Designing a minibinder against a Streptomyces polyketide cyclase

The target is a polyketide cyclase from Streptomyces sp. IMTB 2501.

Target sequence: MNQTTDEKKPLFQVRGELHIDATPMEIYSVISDLSRTSEWSRECKRIEWVSGEPATVGAVFRSENFRKDEVVAWAPVPRGTWMTRSEVVAADPGRTFAWQMYNSDGVREDSVWTYDITADGGGSTLVHRFRMNRPTKGILRIVSGLDEAERQSFYADWAVKLEGDILATLGRIKAVVEKK

Starting binder sequence: MTNEQFARLAAVFFRWLRRRRERHGGNSEEFIREAEAAFNSFMDEESPVMTEEQKEELRRQFEEFLRE

The predicted pose of the binder on its target:
Amino acid sequence: MNQTTDEKKPLFQVRGELHIDATPMEIYSVISDLSRTSEWSRECKRIEWVSGEPATVGAVFRSENFRKDEVVAWAPVPRGTWMTRSEVVAADPGRTFAWQMYNSDGVREDSVWTYDITADGGGSTLVHRFRMNRPTKGILRIVSGLDEAERQSFYADWAVKLEGDILATLGRIKAVVEKK
Amino acid sequence: MTNEQFARLAAVFFRWLRRRRERHGGNSEEFIREAEAAFNSFMDEESPVMTEEQKEELRRQFEEFLRE
């Protein structure tokens, strides 16, 4: 569904996938229970539902995140504690769970995180992916001072680093799900 | 991860470190402390996707980087 003849390409997208020895619903139950996010995310410390029914489309949640100074980054990104807000935009049990981020002005950004789950014979494939259609405020500040070659390098390094982070997160999710 | 993915990821890590070394003016004690902390953090964050051979290669490359 992400590809049509008329669909415009996103500015930036990255994905990773991993096989998990569990059913799609078992995986969905874990990854959609956002209060458990700190079990696999190295940066998210706490999630709080702030409006709407938890884990349903339209529900809003707030994340408290922390990034140590020594964490390697592709760009000068925030360090220490920061808060984010997001809205659930897909909640299809056993198939898809996705959220879209807000900026600090309370406006939705074109930044979406998605989990997709597909049965694959003896278990499931879990995909985790990120899409950004337009630069966020922070990304704009970084790239507005770069020439074309520097911008290409920035997005290339970001994609490589984020792919690694996604795969590592998926590995942690696998460990959590398979421990039952 | 594949060796190709590993090579690209390692390149990002060392590009980031080179930029920081330049800001410090070289291998100062402060930079070395920051670099070692960054290496340990990176190894820990990415360990689920690296083979033991890749982890050892990353360590070798890091030791070589500090001797530059």

All structures and effects on binding described here are inferred by computation, and none has been measured.

The first variant makes the change P48V in the loop after the binder's second helix, where Pro48 rests against the target's Ala168 and Arg172. Predicted affinity increases, and this becomes the current lead. Val48 keeps the Ala168 contact but leaves Arg172, and the binder's Phe42 and Asp44 also lose contacts. A compact nonpolar side chain may suit this helical surface, though the contacts alone do not explain the gain.

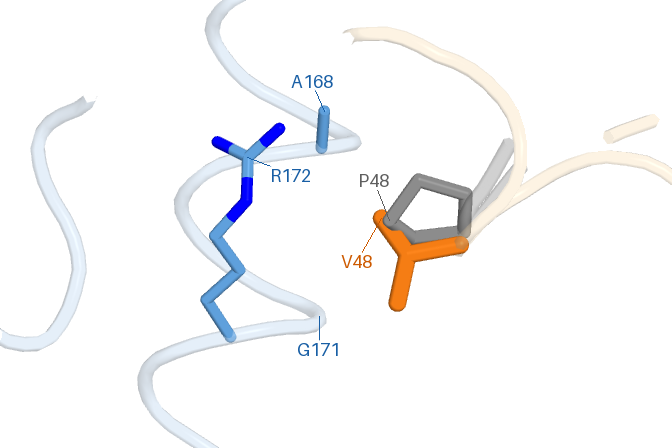
P48V beside target Ala168, Gly171 and Arg172, with the old side chain in gray, the new one in orange and the target's residues in blue. Dashes in these pictures mark polar contacts in a single prediction; the discussion ignores those that don't recur across predictions.

Next come S41G and V49S together. Ser41, in the binder's second helix, touches target Glu70, while Val49 in the loop lies against target Leu167 and Ala168. The modelled interface deteriorates sharply, and the pair is dropped. Gly41 has no lasting contact, and Ser49 trades nonpolar packing for hydrogen bonding to the target's backbone. Either that trade or glycine's tendency to loosen a helix could be responsible.

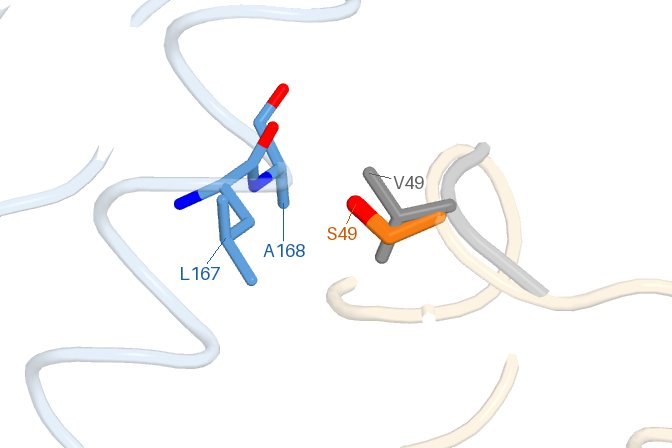
V49S with target Leu167 and Ala168.

D44A and E46D alter the end of the second helix. Asp44 makes a salt bridge and a backbone hydrogen bond with target Arg42, and Glu46 sits near the similarly charged target Asp165. This variant comes out far behind in the prediction and is set aside. Ala44 loses touch with the target, while Asp46 pairs with target Arg42 and Arg172. The binder shifts, and its first helix gives up contacts with target Val160 and Glu163. The new salt bridges apparently cannot make up for what is lost.

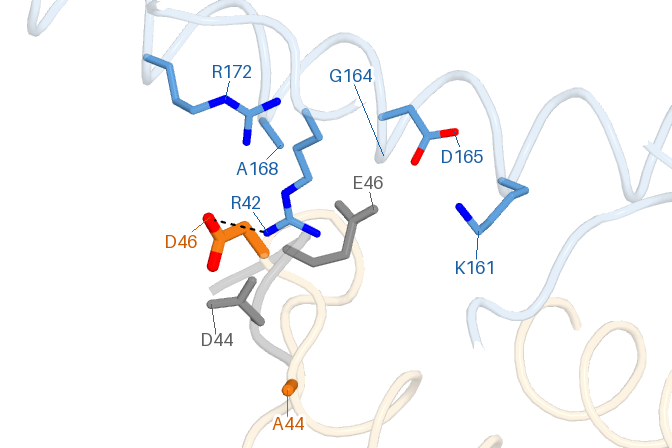
E46D and D44A with target residues including Arg42, Asp165 and Arg172.

E46L, on its own, replaces the same glutamate near target Asp165. The change is predicted to improve binding and joins the current lead. Leu46 settles against target Gly164. It probably helps by removing charge repulsion and by covering the surface left open by a glycine, which has no side chain.

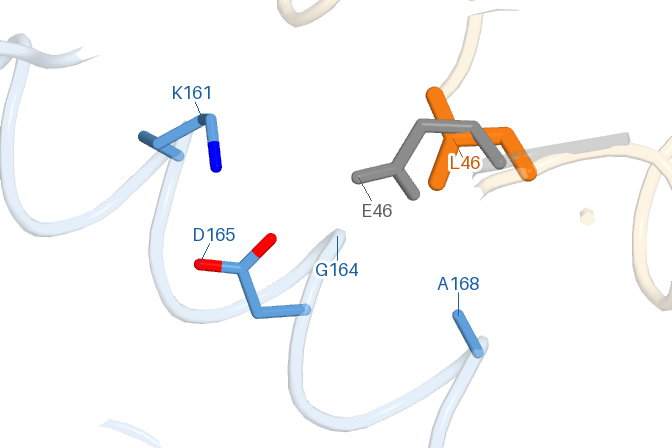
E46L with target Lys161, Gly164, Asp165 and Ala168.

S41A returns to the binder serine that touches target Glu70. Predicted affinity is essentially unchanged, so serine stays. Ala41 makes the same contact, which suggests that the hydroxyl contributes little.

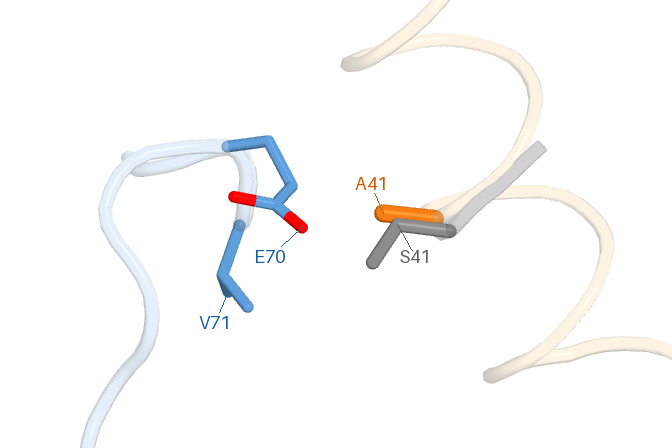
S41A beside target Glu70 and Val71.

In the binder's first helix, F13L replaces a ring that leans on target Val72. The variant comes out level with the current lead, which keeps Phe13. Leucine still reaches Val72, so in this arrangement either hydrophobic side chain seems adequate.

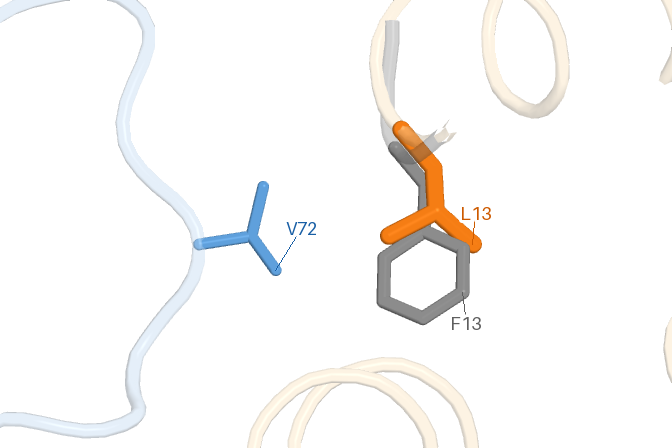
F13L beside target Val72.

L9W and V48Y introduce aromatic rings. Leu9, in the first helix, contacts target Val160 and Lys161, and Val48 now sits against target Ala168 and Gly171. Predicted affinity decreases steeply, and neither change is kept. Trp9 hydrogen bonds to the backbone of Val160 and touches Lys161 and Gly164. Tyr48 lies on Gly171 and Arg172, and neither it nor the binder's Val49 now touches Ala168. Extra bulk may disturb the fit along this target helix, but the two effects cannot be separated.

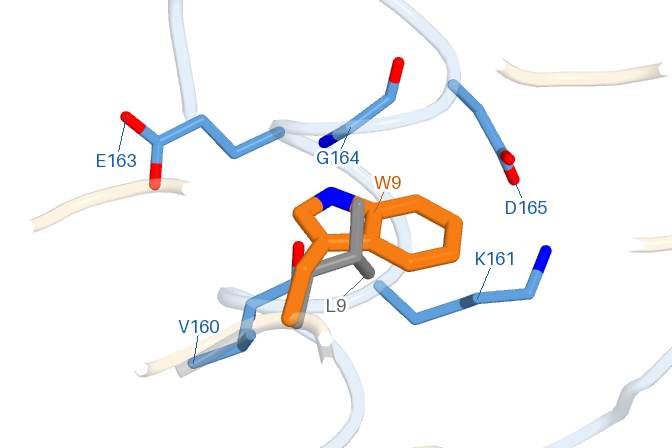
L9W with target residues including Val160, Lys161 and Gly164.

Another pair, F42V and V48F, changes the second-helix residue resting on target Val72 and the loop valine on target Ala168 and Gly171. Together they are predicted to impair binding severely, so the current lead stands. Val42 still meets Val72, but Phe48 contacts only Arg172, and the binder's Leu9 loses target Lys161. Once more a ring at position 48 leaves Ala168, although the smaller side chain at 42 may also be costly.

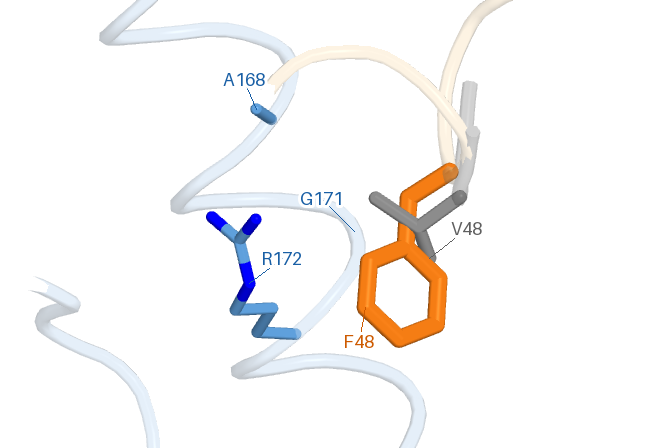
V48F with target Ala168, Gly171 and Arg172.

E45S is combined with V49I. Glu45, in the second helix, lies near the negative charge of target Asp165 and hydrogen bonds through its backbone to target Arg172. Val49 covers target Leu167 and Ala168. The modelled interface neither improves nor deteriorates appreciably, and the pair is not adopted. Ser45 retains the backbone bond and touches target Arg42, while Ile49 covers the same patch as valine. Preserving those contacts may explain the tie, though opposing effects could also cancel.

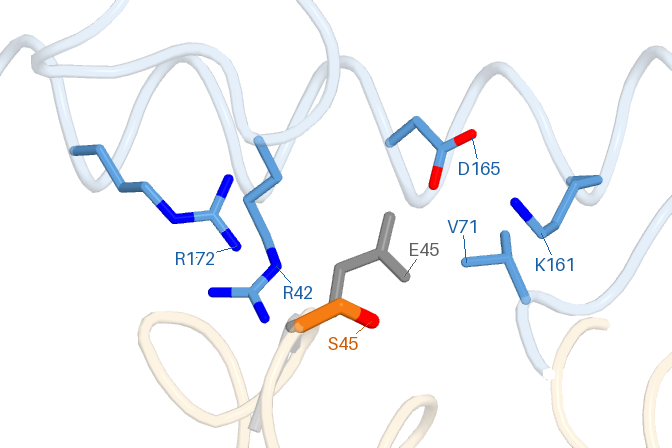
E45S with target residues including Arg42, Asp165 and Arg172.

R8Y changes a first-helix arginine that lies against target Val160 and forms a salt bridge with target Glu163. Predicted affinity decreases greatly, and Arg8 is retained. Tyr8 still touches Val160 but has no positive charge to offer Glu163, so the missing salt bridge is the likely cause.

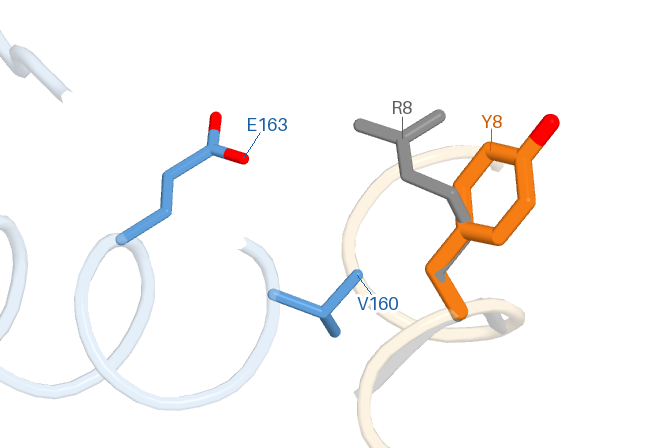
R8Y beside target Val160 and Glu163.

V48E puts a charge in place of the valine that contacts target Ala168 and Gly171. It comes out behind in the prediction and is discarded. Glu48 only grazes Gly171 and Arg172, forming no salt bridge with the arginine. Close nonpolar packing seems to be worth more here than an opposite charge nearby.

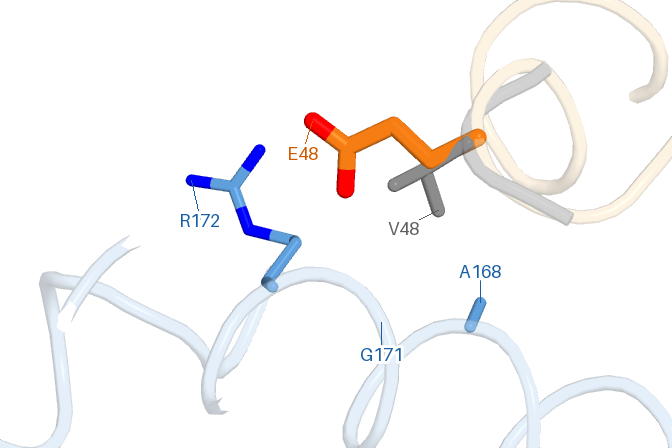
V48E with target Ala168, Gly171 and Arg172.

R8L and V48S revisit both sites, the arginine on target Val160 and Glu163 and the valine on target Ala168 and Gly171. The modelled interface deteriorates markedly, leaving the current lead in place. Leu8 keeps Val160 without the salt bridge, and Ser48 exchanges packing for a hydrogen bond to the backbone of Ala168. Both losses echo the single changes above, but their shares are unknown.

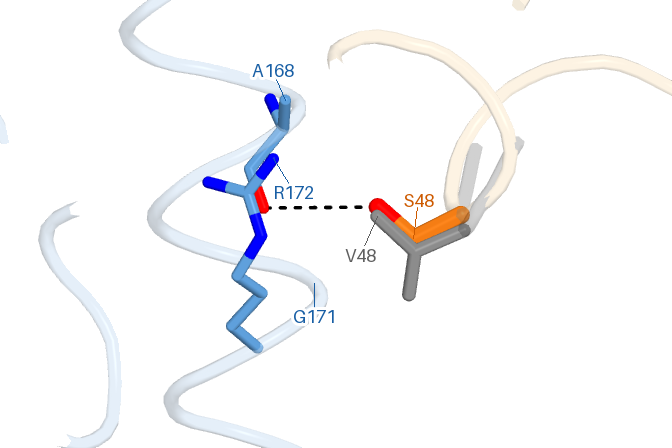
V48S with target Ala168, Gly171 and Arg172.

R8Y is then paired with R19K. Arg8 engages target Val160 and Glu163, whereas Arg19, further along the first helix, has no persistent partner on the target. The pair is predicted to impair binding strongly and is not carried forward. Tyr8 again keeps Val160 and loses the salt bridge, and Lys19 finds no partner. Elsewhere, binder Trp16 gains target Trp74, while binder Leu9 and Phe42 lose target Lys161 and Val72, respectively. Given its effect alone, R8Y could account for the result.

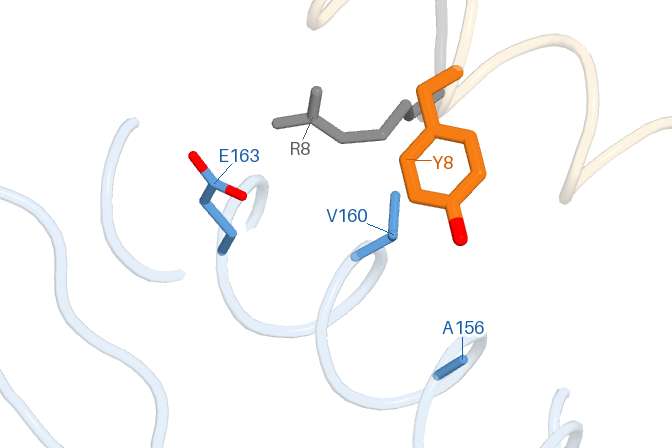
R8Y with target Ala156, Val160 and Glu163.

R19K by itself swaps that unengaged arginine for another positive residue. Predicted affinity holds about steady, and the current lead keeps Arg19. Lys19 likewise makes no stable contact, which supports the inference that position 8 causes the preceding loss.

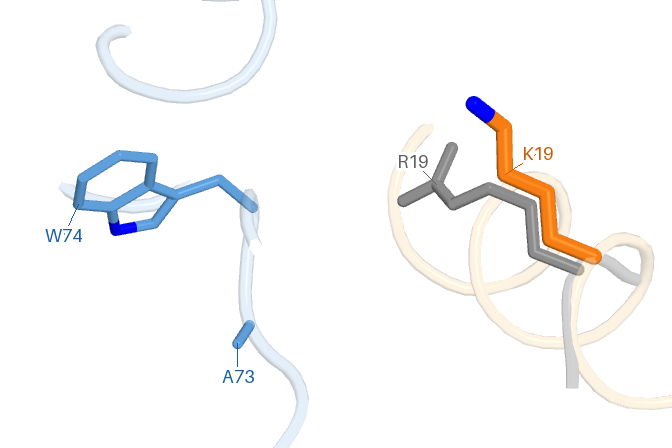
R19K with target Ala73 and Trp74.

E45D and L46Y change neighbours in the second helix. Glu45 sits near target Asp165 with its backbone bonded to target Arg172, and Leu46 rests on target Gly164. The modelled interface improves, and both changes enter the current lead. Asp45 keeps the backbone bond, no longer crowds Asp165 and forms a salt bridge with target Arg42. Tyr46 lies against target Trp74, Gly164 and Asp165, and hydrogen bonds to that aspartate. The binder also repositions: Phe13 and Trp16 gain target Trp74, and Trp16 reaches target Ala75, while Gln5, Arg8 and Leu9 lose contacts with target Glu163, Val160 and Lys161, respectively. Better charge matching and an aromatic cluster around Trp74 plausibly outweigh these losses, though neither change can be credited alone.

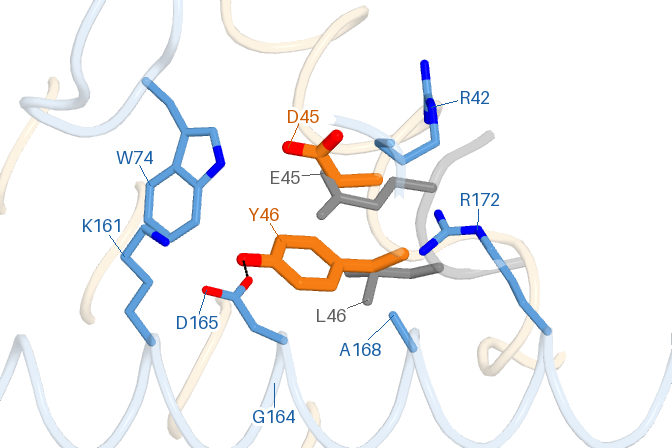
L46Y and E45D with target residues including Arg42, Trp74, Gly164, Asp165 and Arg172.

This variant is the best design overall. It differs from the start by E45D, E46Y and P48V, comes out far ahead of it in the prediction, and has a confidently modelled interface.

Final binder sequence: MTNEQFARLAAVFFRWLRRRRERHGGNSEEFIREAEAAFNSFMDDYSVVMTEEQKEELRRQFEEFLRE

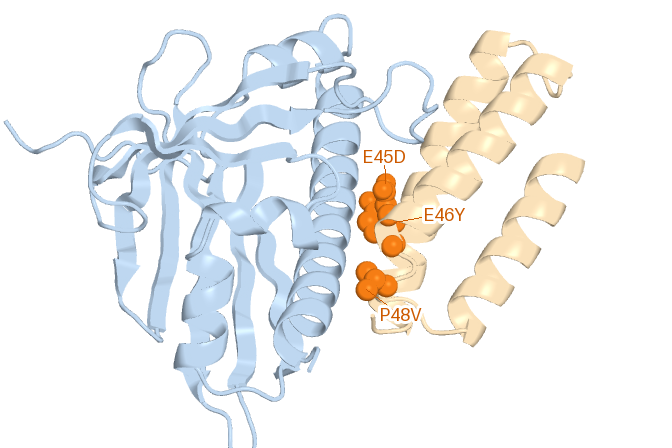
The whole final complex, with the target in pale blue, the binder in pale orange and the side chains that differ from the start as orange spheres.

For this target, the predictions favor a binder that combines hydrophobic packing with matched charges. In the final model, binder Phe13, Trp16, Phe42 and Tyr46 gather around target Trp74, and Trp16 also reaches target Phe154 and Trp158. Binder Leu9 and Val12 cover target Val160. Arg8 and Arg15 pair with target Glu163 and Asp157, Asp45 pairs with target Arg42, and the binder's backbone at 44 and 45 hydrogen bonds to target Arg172. Val12, Arg15 and Trp16 are never varied, so their importance rests on modelled contacts alone.

The clearest predicted preferences are for arginine at position 8, a sizeable uncharged residue at 46 over target Gly164, and a compact nonpolar valine at 48 against target Ala168. Valine or isoleucine appears to serve at 49, while conservative changes at 13, 19 and 41 make little difference where tried. The predictions argue against removing the charge at 8 or placing an acid at 46 or 48. With less certainty, because they occur only in pairs, they also disfavor aromatic rings at 9 or 48, serine at 48 or 49, glycine at 41, valine at 42 and alanine at 44.